Biochemist: Which surface of the target does the binder cover?

Structural biologist: An exposed strand, a neighbouring helix and nearby loops of an ABC transporter permease from a Flavobacteriales bacterium. All structures here are computed, as is every verdict on whether binding improves, declines or holds.

Biochemist: The target is MEKIHQHIDIKKFLPHRPPMLLVDDLLYIDKKSVTTSFKINVNCIFVSENRFMACGLIENAAQTCSAIVGQSFFKKNDHNGDSNKVIGFINHVKNVTINHLPEAGRCLISHAELISRLDTGEQTVCKMRCEIKEREQVVSNCEITLLIKSL

The starting minibinder, our initial parent sequence, is MKFDLEDLKNGKPSNSKVVNSNADIFYDPALLPKEDVTEEEILEIIEELVEFLEEEIKKEGEDIKDFEVDVQVKESGEYILITVMALKPKN

Computed backbone of the complex, before any changes:
């Protein structure tokens, strides 16, 4: 089992790139969980009227969840994620709660846990739970289903 | 569903609709370089994103008519961000 306990280049775990990349650092990762941090810059495309939009919170949660799954797919690639053929689809977010929309300039700490994983050979379906905090206060909770298809 | 691009560009985020609610959400974003897309193409992309969400909603045994659909278009620097959310509050 691999554990990552320090800040790591997130681009090796996620295909997203600026301005769509909404995770700065991986603070912790193992087979079943991941914690990320993200500072909401005032220039962030998901900021409106000095607030991080709801779809930004959803995107941050989705990217955090994707890192859990990506570690098993990206590390097997000979091209460090640049040539990775893994396609993850995030279609549905259930039981979403949002307590407030954070101000620009604030830092999000997002923690995701794997609930279940089903491998069908060419597809993997992962169900995950994600909690987003700002200054130790819960901003959002949700459940995300990720469909992963390898090419 | 028909969209007026100027309304979407000048529209307000639906912050109050999602805050303090418990909901199921289908979410589909698109990020496009400004120079690669016309206004007519933006509207076509929005329609495609909504159609995709409707298909995903149907796969879950639901009907998009039961969802509140929120579409936003935001310009920032060299990019246009299109977001489509279909939101169904839970009682």
């Amino acid at each position: 089992m691999e554990k990552i306990h320090q800040h790591i280049d997130i681009k090796k775990f996620l295909p997203h790139r600026p301005p769509m990349l909404l995770v700065d650092d991986l603070l912790y990762i193992d087979k079943k969980s991941v914690t990320t941090s993200f500072k909401i810059n005032v220039n962030c495309i998901f900021v409106s009227e000095n607030r991080f939009m709801a779809c930004g919170l959803i995107e941050n949660a989705a990217q955090t969840c994707s890192a859990i799954v990506g570690q098993s797919f990206f590390k097997k690639n000979d091209h460090n994620g640049d040539s990775n053929k893994v396609i993850g689809f995030i279609n549905h977010v259930k039981n979403v709660t949002i307590n407030h929309l954070p101000e620009a300039g604030r830092c999000l700490i997002s923690h995701a846990e794997l609930i279940s994983r089903l491998d069908t050979g060419e597809q993997t379906v992962c169900k995950m739970r994600c909690e987003i905090k700002e200054r130790e206060q819960v901003v959002s909770n949700c459940e995300i289903t990720l469909l992963i298809k390898s090419l | 569903m028909k969209f007026d691009l100027e309304d979407l560009k000048n529209g307000k985020p639906s912050n109050s609709k999602v805050v303090n609610s418990n909901a199921d959400i289908f979410y589909d974003p698109a990020l496009l370089p400004k120079e690669d897309v016309t206004e007519e193409e933006i509207l076509e992309i929005i329609e495609e994103l909504v159609e995709f969400l409707e298909e995903e909603i149907k796969k879950e045994g639901e009907d998009i008519k039961d969802f509140e659909v929120d579409v936003q278009v935001k310009e920032s620097g060299e990019y246009i961000l299109i977001t489509v959310m279909a939101l169904k509050p839970k009682n």

What does Asn15Tyr+Ile25Lys+Leu81Ile do?

Structural biologist: Binder Asn15 touches target Leu101, Ile25 meets Ile58 and Val96, and Leu81 meets Ile45 and Phe46. The mutant ranks far worse, with no reliable docking. Burying lysine among hydrophobic residues may be costly, though the other changes could contribute.

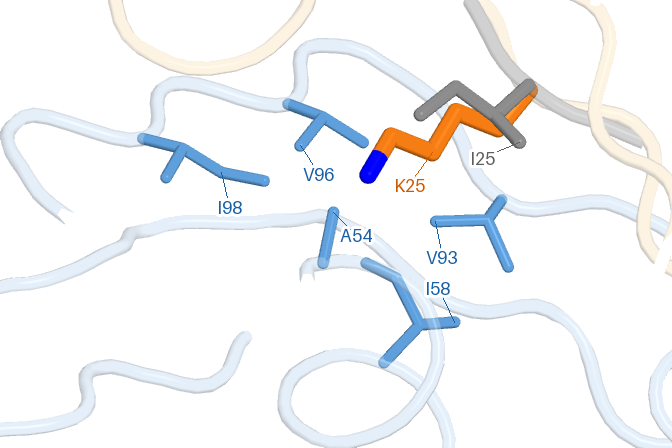
Ile25Lys near target Ile58, Val93 and Val96, with the old side chain gray, the new orange and target residues blue. Throughout, dashed lines are the polar contacts of just the one model drawn; only those that persist from model to model count as bonds in the text.

Biochemist: And Val18Leu?

Structural biologist: Val18, in a binder loop, rests against target Ile98. Predicted binding holds steady. Leucine keeps that contact, apparently gaining nothing from its extra carbon.

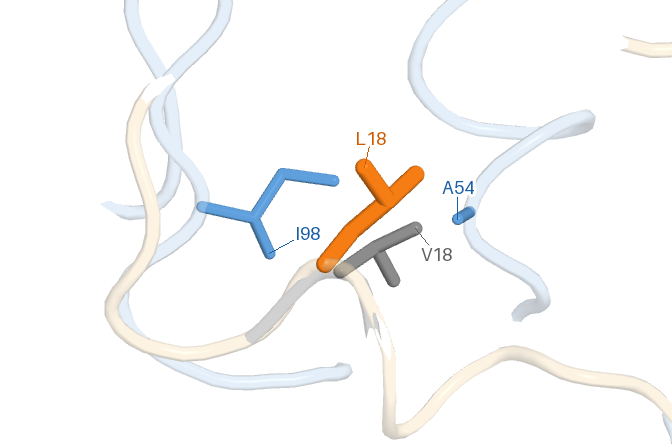
Val18Leu beside target Ala54 and Ile98.

Biochemist: What about Val18Ser+Glu60Lys+Lys90Trp?

Structural biologist: Besides Val18's contact, binder Glu60 touches target His92, and Lys90 hydrogen-bonds to Asn95. This ranks much worse. No dependable complex emerges, so the lost hydrophobic group, reversed charge and added bulk all remain suspects.

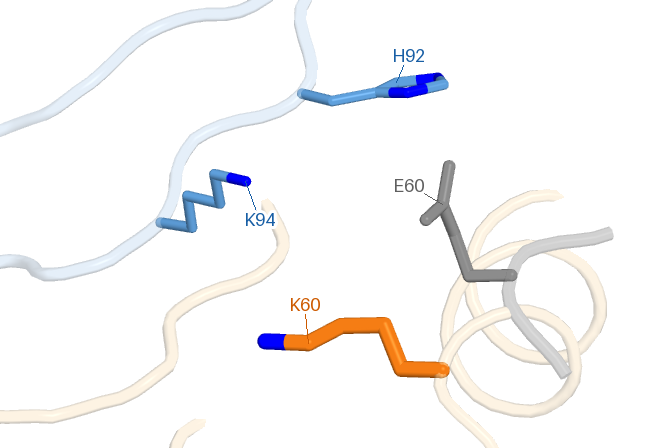
Glu60Lys with target His92 and Lys94.

Biochemist: Glu56Phe?

Structural biologist: Glu56, on a binder helix, lies against target Asn91. The change is predicted to weaken binding. Phenylalanine meets Ile90 instead, which may not compensate for losing a polar partner for Asn91.

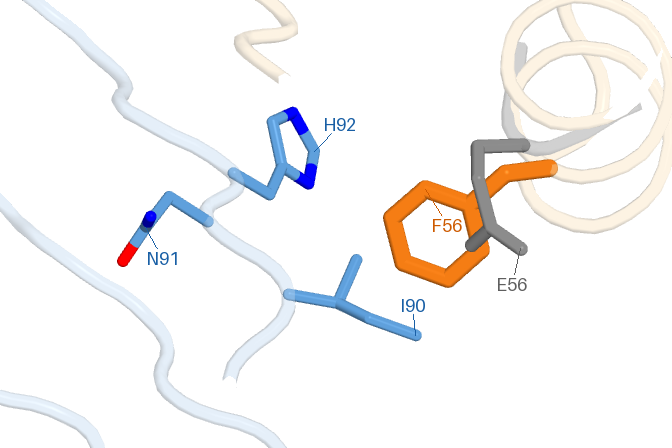
Glu56Phe near target Ile90, Asn91 and His92.

Biochemist: How does Ile25Pro+Lys74Asp+Thr83Lys fare?

Structural biologist: Binder Ile25 pairs backbones with target Val93, Lys74 touches Ile45 and hydrogen-bonds to Val47's backbone, and Thr83 meets Cys55. The mutant ranks far worse, without a trustworthy pose. Proline lacks the amide hydrogen used in strand pairing, one plausible cause among several.

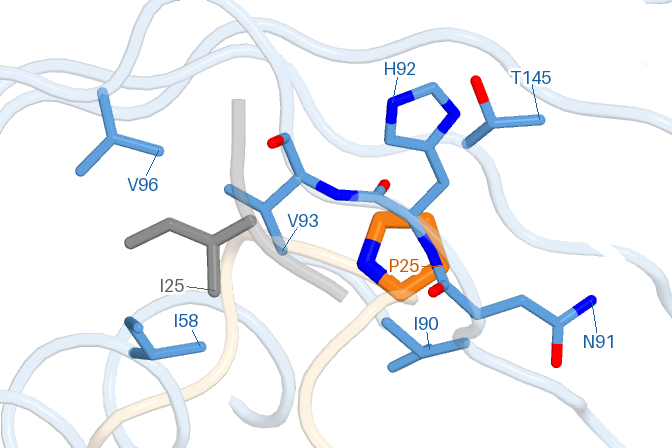
Ile25Pro superposed on the parent's pose, near target Ile58, Val93 and Val96.

Biochemist: And Leu81Glu?

Structural biologist: Leu81 extends from a binder strand onto target Ile45 and Phe46. Predicted binding weakens. The binder shifts, leaving glutamate against target Met20 and near Glu59, so lost hydrophobic packing and charge repulsion probably both matter.

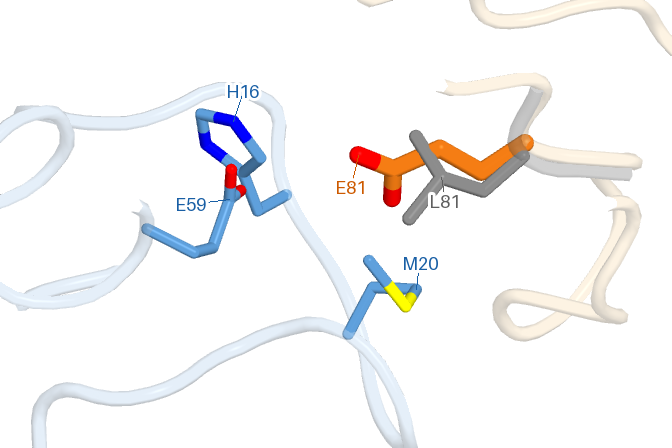
Leu81Glu with target His16, Met20 and Glu59, the parent superposed on the mutant's pose.

Biochemist: Tyr27Phe+Glu60Trp?

Structural biologist: Binder Tyr27 contacts target Cys55 and Ile58 and hydrogen-bonds to Glu59, while Glu60 touches His92. The ranking barely moves. Phenylalanine retains Cys55 and Ile58, and tryptophan reaches His92 and Thr145. Either the hydrogen bond is dispensable or the new packing offsets its loss.

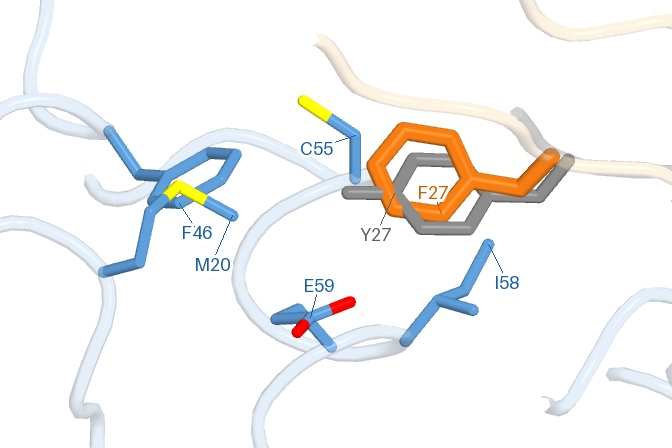
Tyr27Phe beside target Cys55, Ile58 and Glu59.

Biochemist: What happens with Ile25Val?

Structural biologist: Binder Ile25 sits against target Ile58 and Val96. The mutant ranks about level. Valine loses Ile58 but keeps Val96 and the backbone bond to Val93, which seems sufficient.

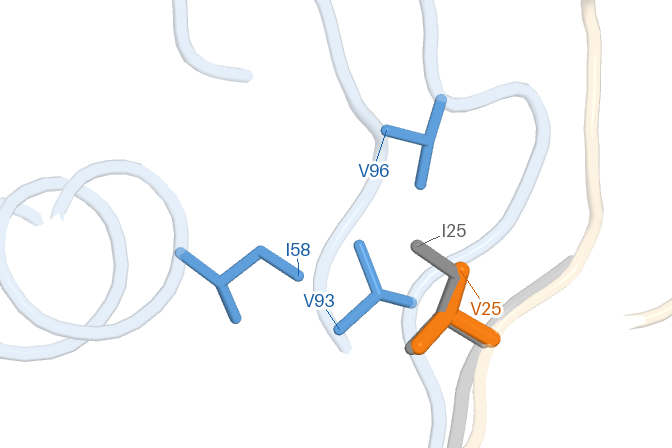
Ile25Val among target Ile58, Val93 and Val96.

Biochemist: And Ser21Lys+Asn22Thr?

Structural biologist: On the binder's pairing strand, Ser21 grazes target residues 96 to 98, and Asn22 touches Thr97. The pair is predicted to strengthen binding and becomes the parent sequence. Lysine remains peripheral, while threonine adds contact with Asn95. Threonine's preference for strands may help, but neither change is isolated.

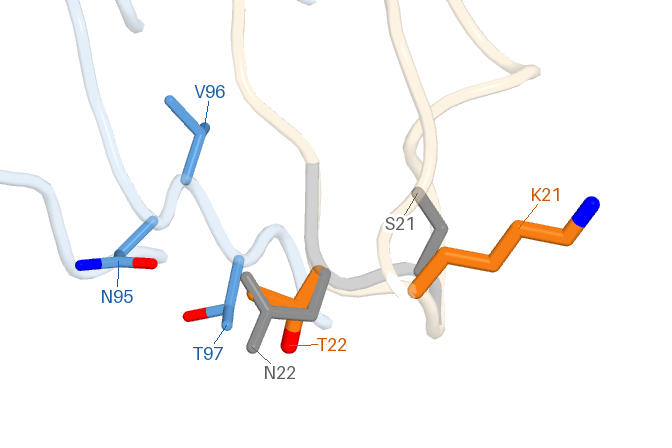
Ser21Lys+Asn22Thr opposite target Asn95, Val96 and Thr97.

Biochemist: Lys21Met+Ile25His+Phe26Ser?

Structural biologist: Binder Lys21 skims the target strand, Ile25 fills the space by Ile58 and Val96, and Phe26 leans on His92. This ranks far worse. Methionine stays peripheral, histidine loses Val96, and serine hardly reaches His92. Binder Pro29 and Leu31 also lose loop contacts. Reduced hydrophobic packing is a likely explanation.

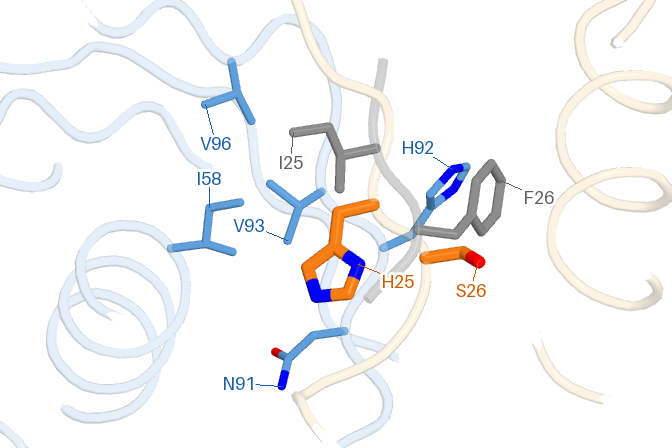
Ile25His+Phe26Ser near target Ile58, His92 and Val96.

Biochemist: What about Thr83Val?

Structural biologist: Binder Thr83 now only brushes target Phe46 and Cys55. Predicted binding weakens sharply, and no credible pose remains. Valine merely swaps a hydroxyl for a methyl, and the contacts do not explain the drop.

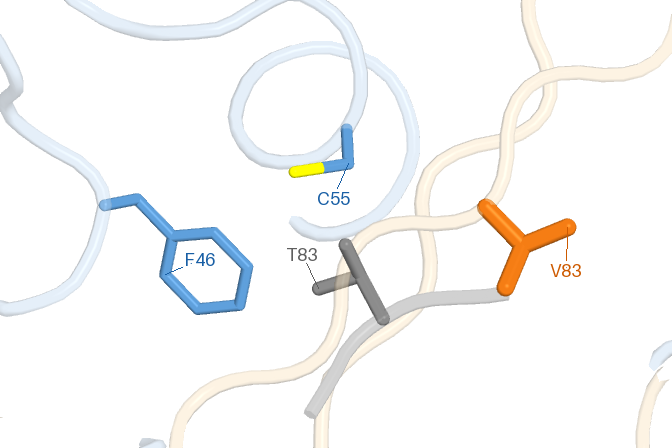
Thr83Val superposed on the parent's pose, beside target Phe46 and Cys55.

Biochemist: Asn15Asp+Asn20Gly+Ile64Phe?

Structural biologist: In this parent, binder Asn15 touches target Met53, Asn20 pairs backbones with Ile98, and Ile64 has no persistent contact. The mutant ranks better, so all three are carried forward. Aspartate hydrogen-bonds to Ala54's backbone and touches Leu101, glycine preserves the pairing, and phenylalanine stays off the interface. The new bond may anchor the loop, though credit cannot be assigned.

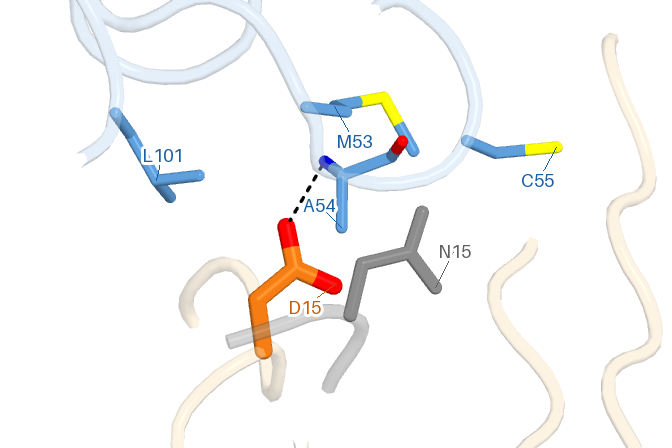
Asn15Asp with target Met53, Ala54, Cys55 and Leu101.

Biochemist: And Val18Ile+Phe52Trp?

Structural biologist: Binder Val18 meets target Ile98, and Phe52 grazes Asn91. The result ranks much worse. Isoleucine keeps Ile98 and tryptophan reaches Ile90, but the binder shifts and Leu31 loses target Met20 and Ile45. Since leucine was tolerated at 18, I suspect the tryptophan's bulk, without proof.

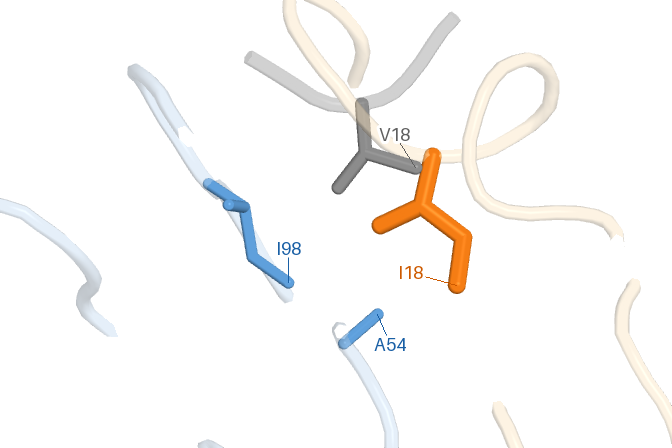
Val18Ile near target Ala54 and Ile98.

Biochemist: How about Thr22Trp?

Structural biologist: Binder Thr22 lies against target Asn95 and Thr97. This is predicted to strengthen binding and joins the parent sequence. Trp22 takes over the backbone bond to Val96 from binder Ala23. Binder Val19 moves onto Ile98 and Asn99, and Asp24 hydrogen-bonds to His92. The benefit seems to come from realigned strands more than from packing of the ring.

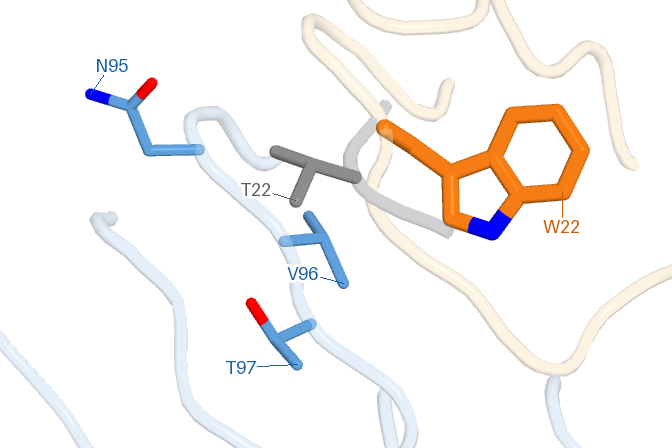
Thr22Trp opposite target Asn95, Val96 and Thr97.

Biochemist: And Trp22Thr+Ser76Asn?

Structural biologist: Binder Trp22 makes that backbone bond, and Ser76 touches target Ile45. The mutant ranks far worse. The binder shifts, with threonine barely reaching Asn91 and asparagine skimming target residues 18 to 20. Reversing the earlier gain probably costs something, but threonine previously supported strand pairing, so Asn76 may contribute too.

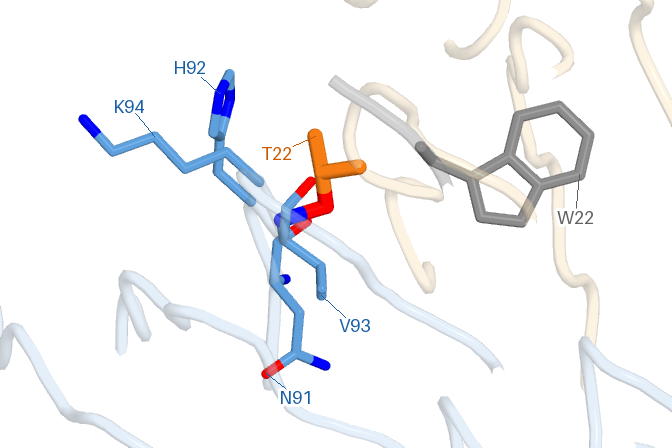
Trp22Thr near target Asn91, His92, Val93 and Lys94, the parent superposed on the mutant's pose.

Biochemist: Which design ranks best overall?

Structural biologist: The one carrying Asn15Asp+Asn20Gly+Ser21Lys+Asn22Trp+Ile64Phe, which ranks far above the start and has a confidently predicted interface: MKFDLEDLKNGKPSDSKVVGKWADIFYDPALLPKEDVTEEEILEIIEELVEFLEEEIKKEGEDFKDFEVDVQVKESGEYILITVMALKPKN

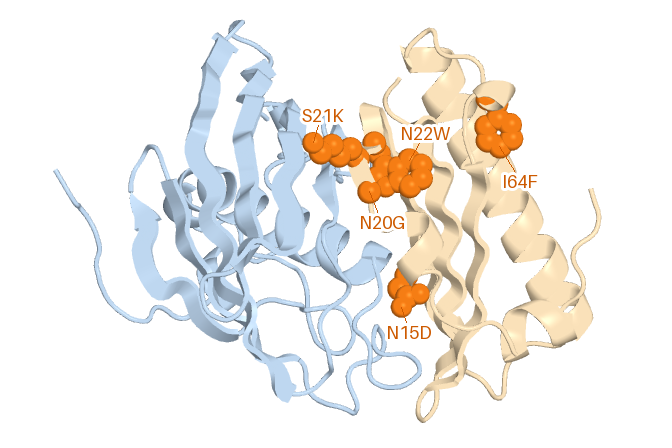
The final complex, with the target pale blue, the binder pale orange and changed side chains as orange spheres.

Biochemist: So what does this target want?

Structural biologist: The predictions favor a binder strand, residues 20 to 27, pairing with the target's backbone from Asn91 to Ile98, with tryptophan at 22. Along it, they favor isoleucine or valine at 25 against target Val96, and aromatic rings at 26 and 27 against His92 and the helix. Nearby, binder Leu81 covers target Ile45 and Phe46, valine or leucine suits 18, and Asp15, Gly20, Lys21 and Phe64 are supported only in combination.

They favor keeping Thr83 over valine and Glu56 over phenylalanine, and avoiding negative charge at 81. Less certainly, because these came with other changes, they argue against polar residues or proline at 25, serine at 26, tryptophan at 52 and asparagine at 76.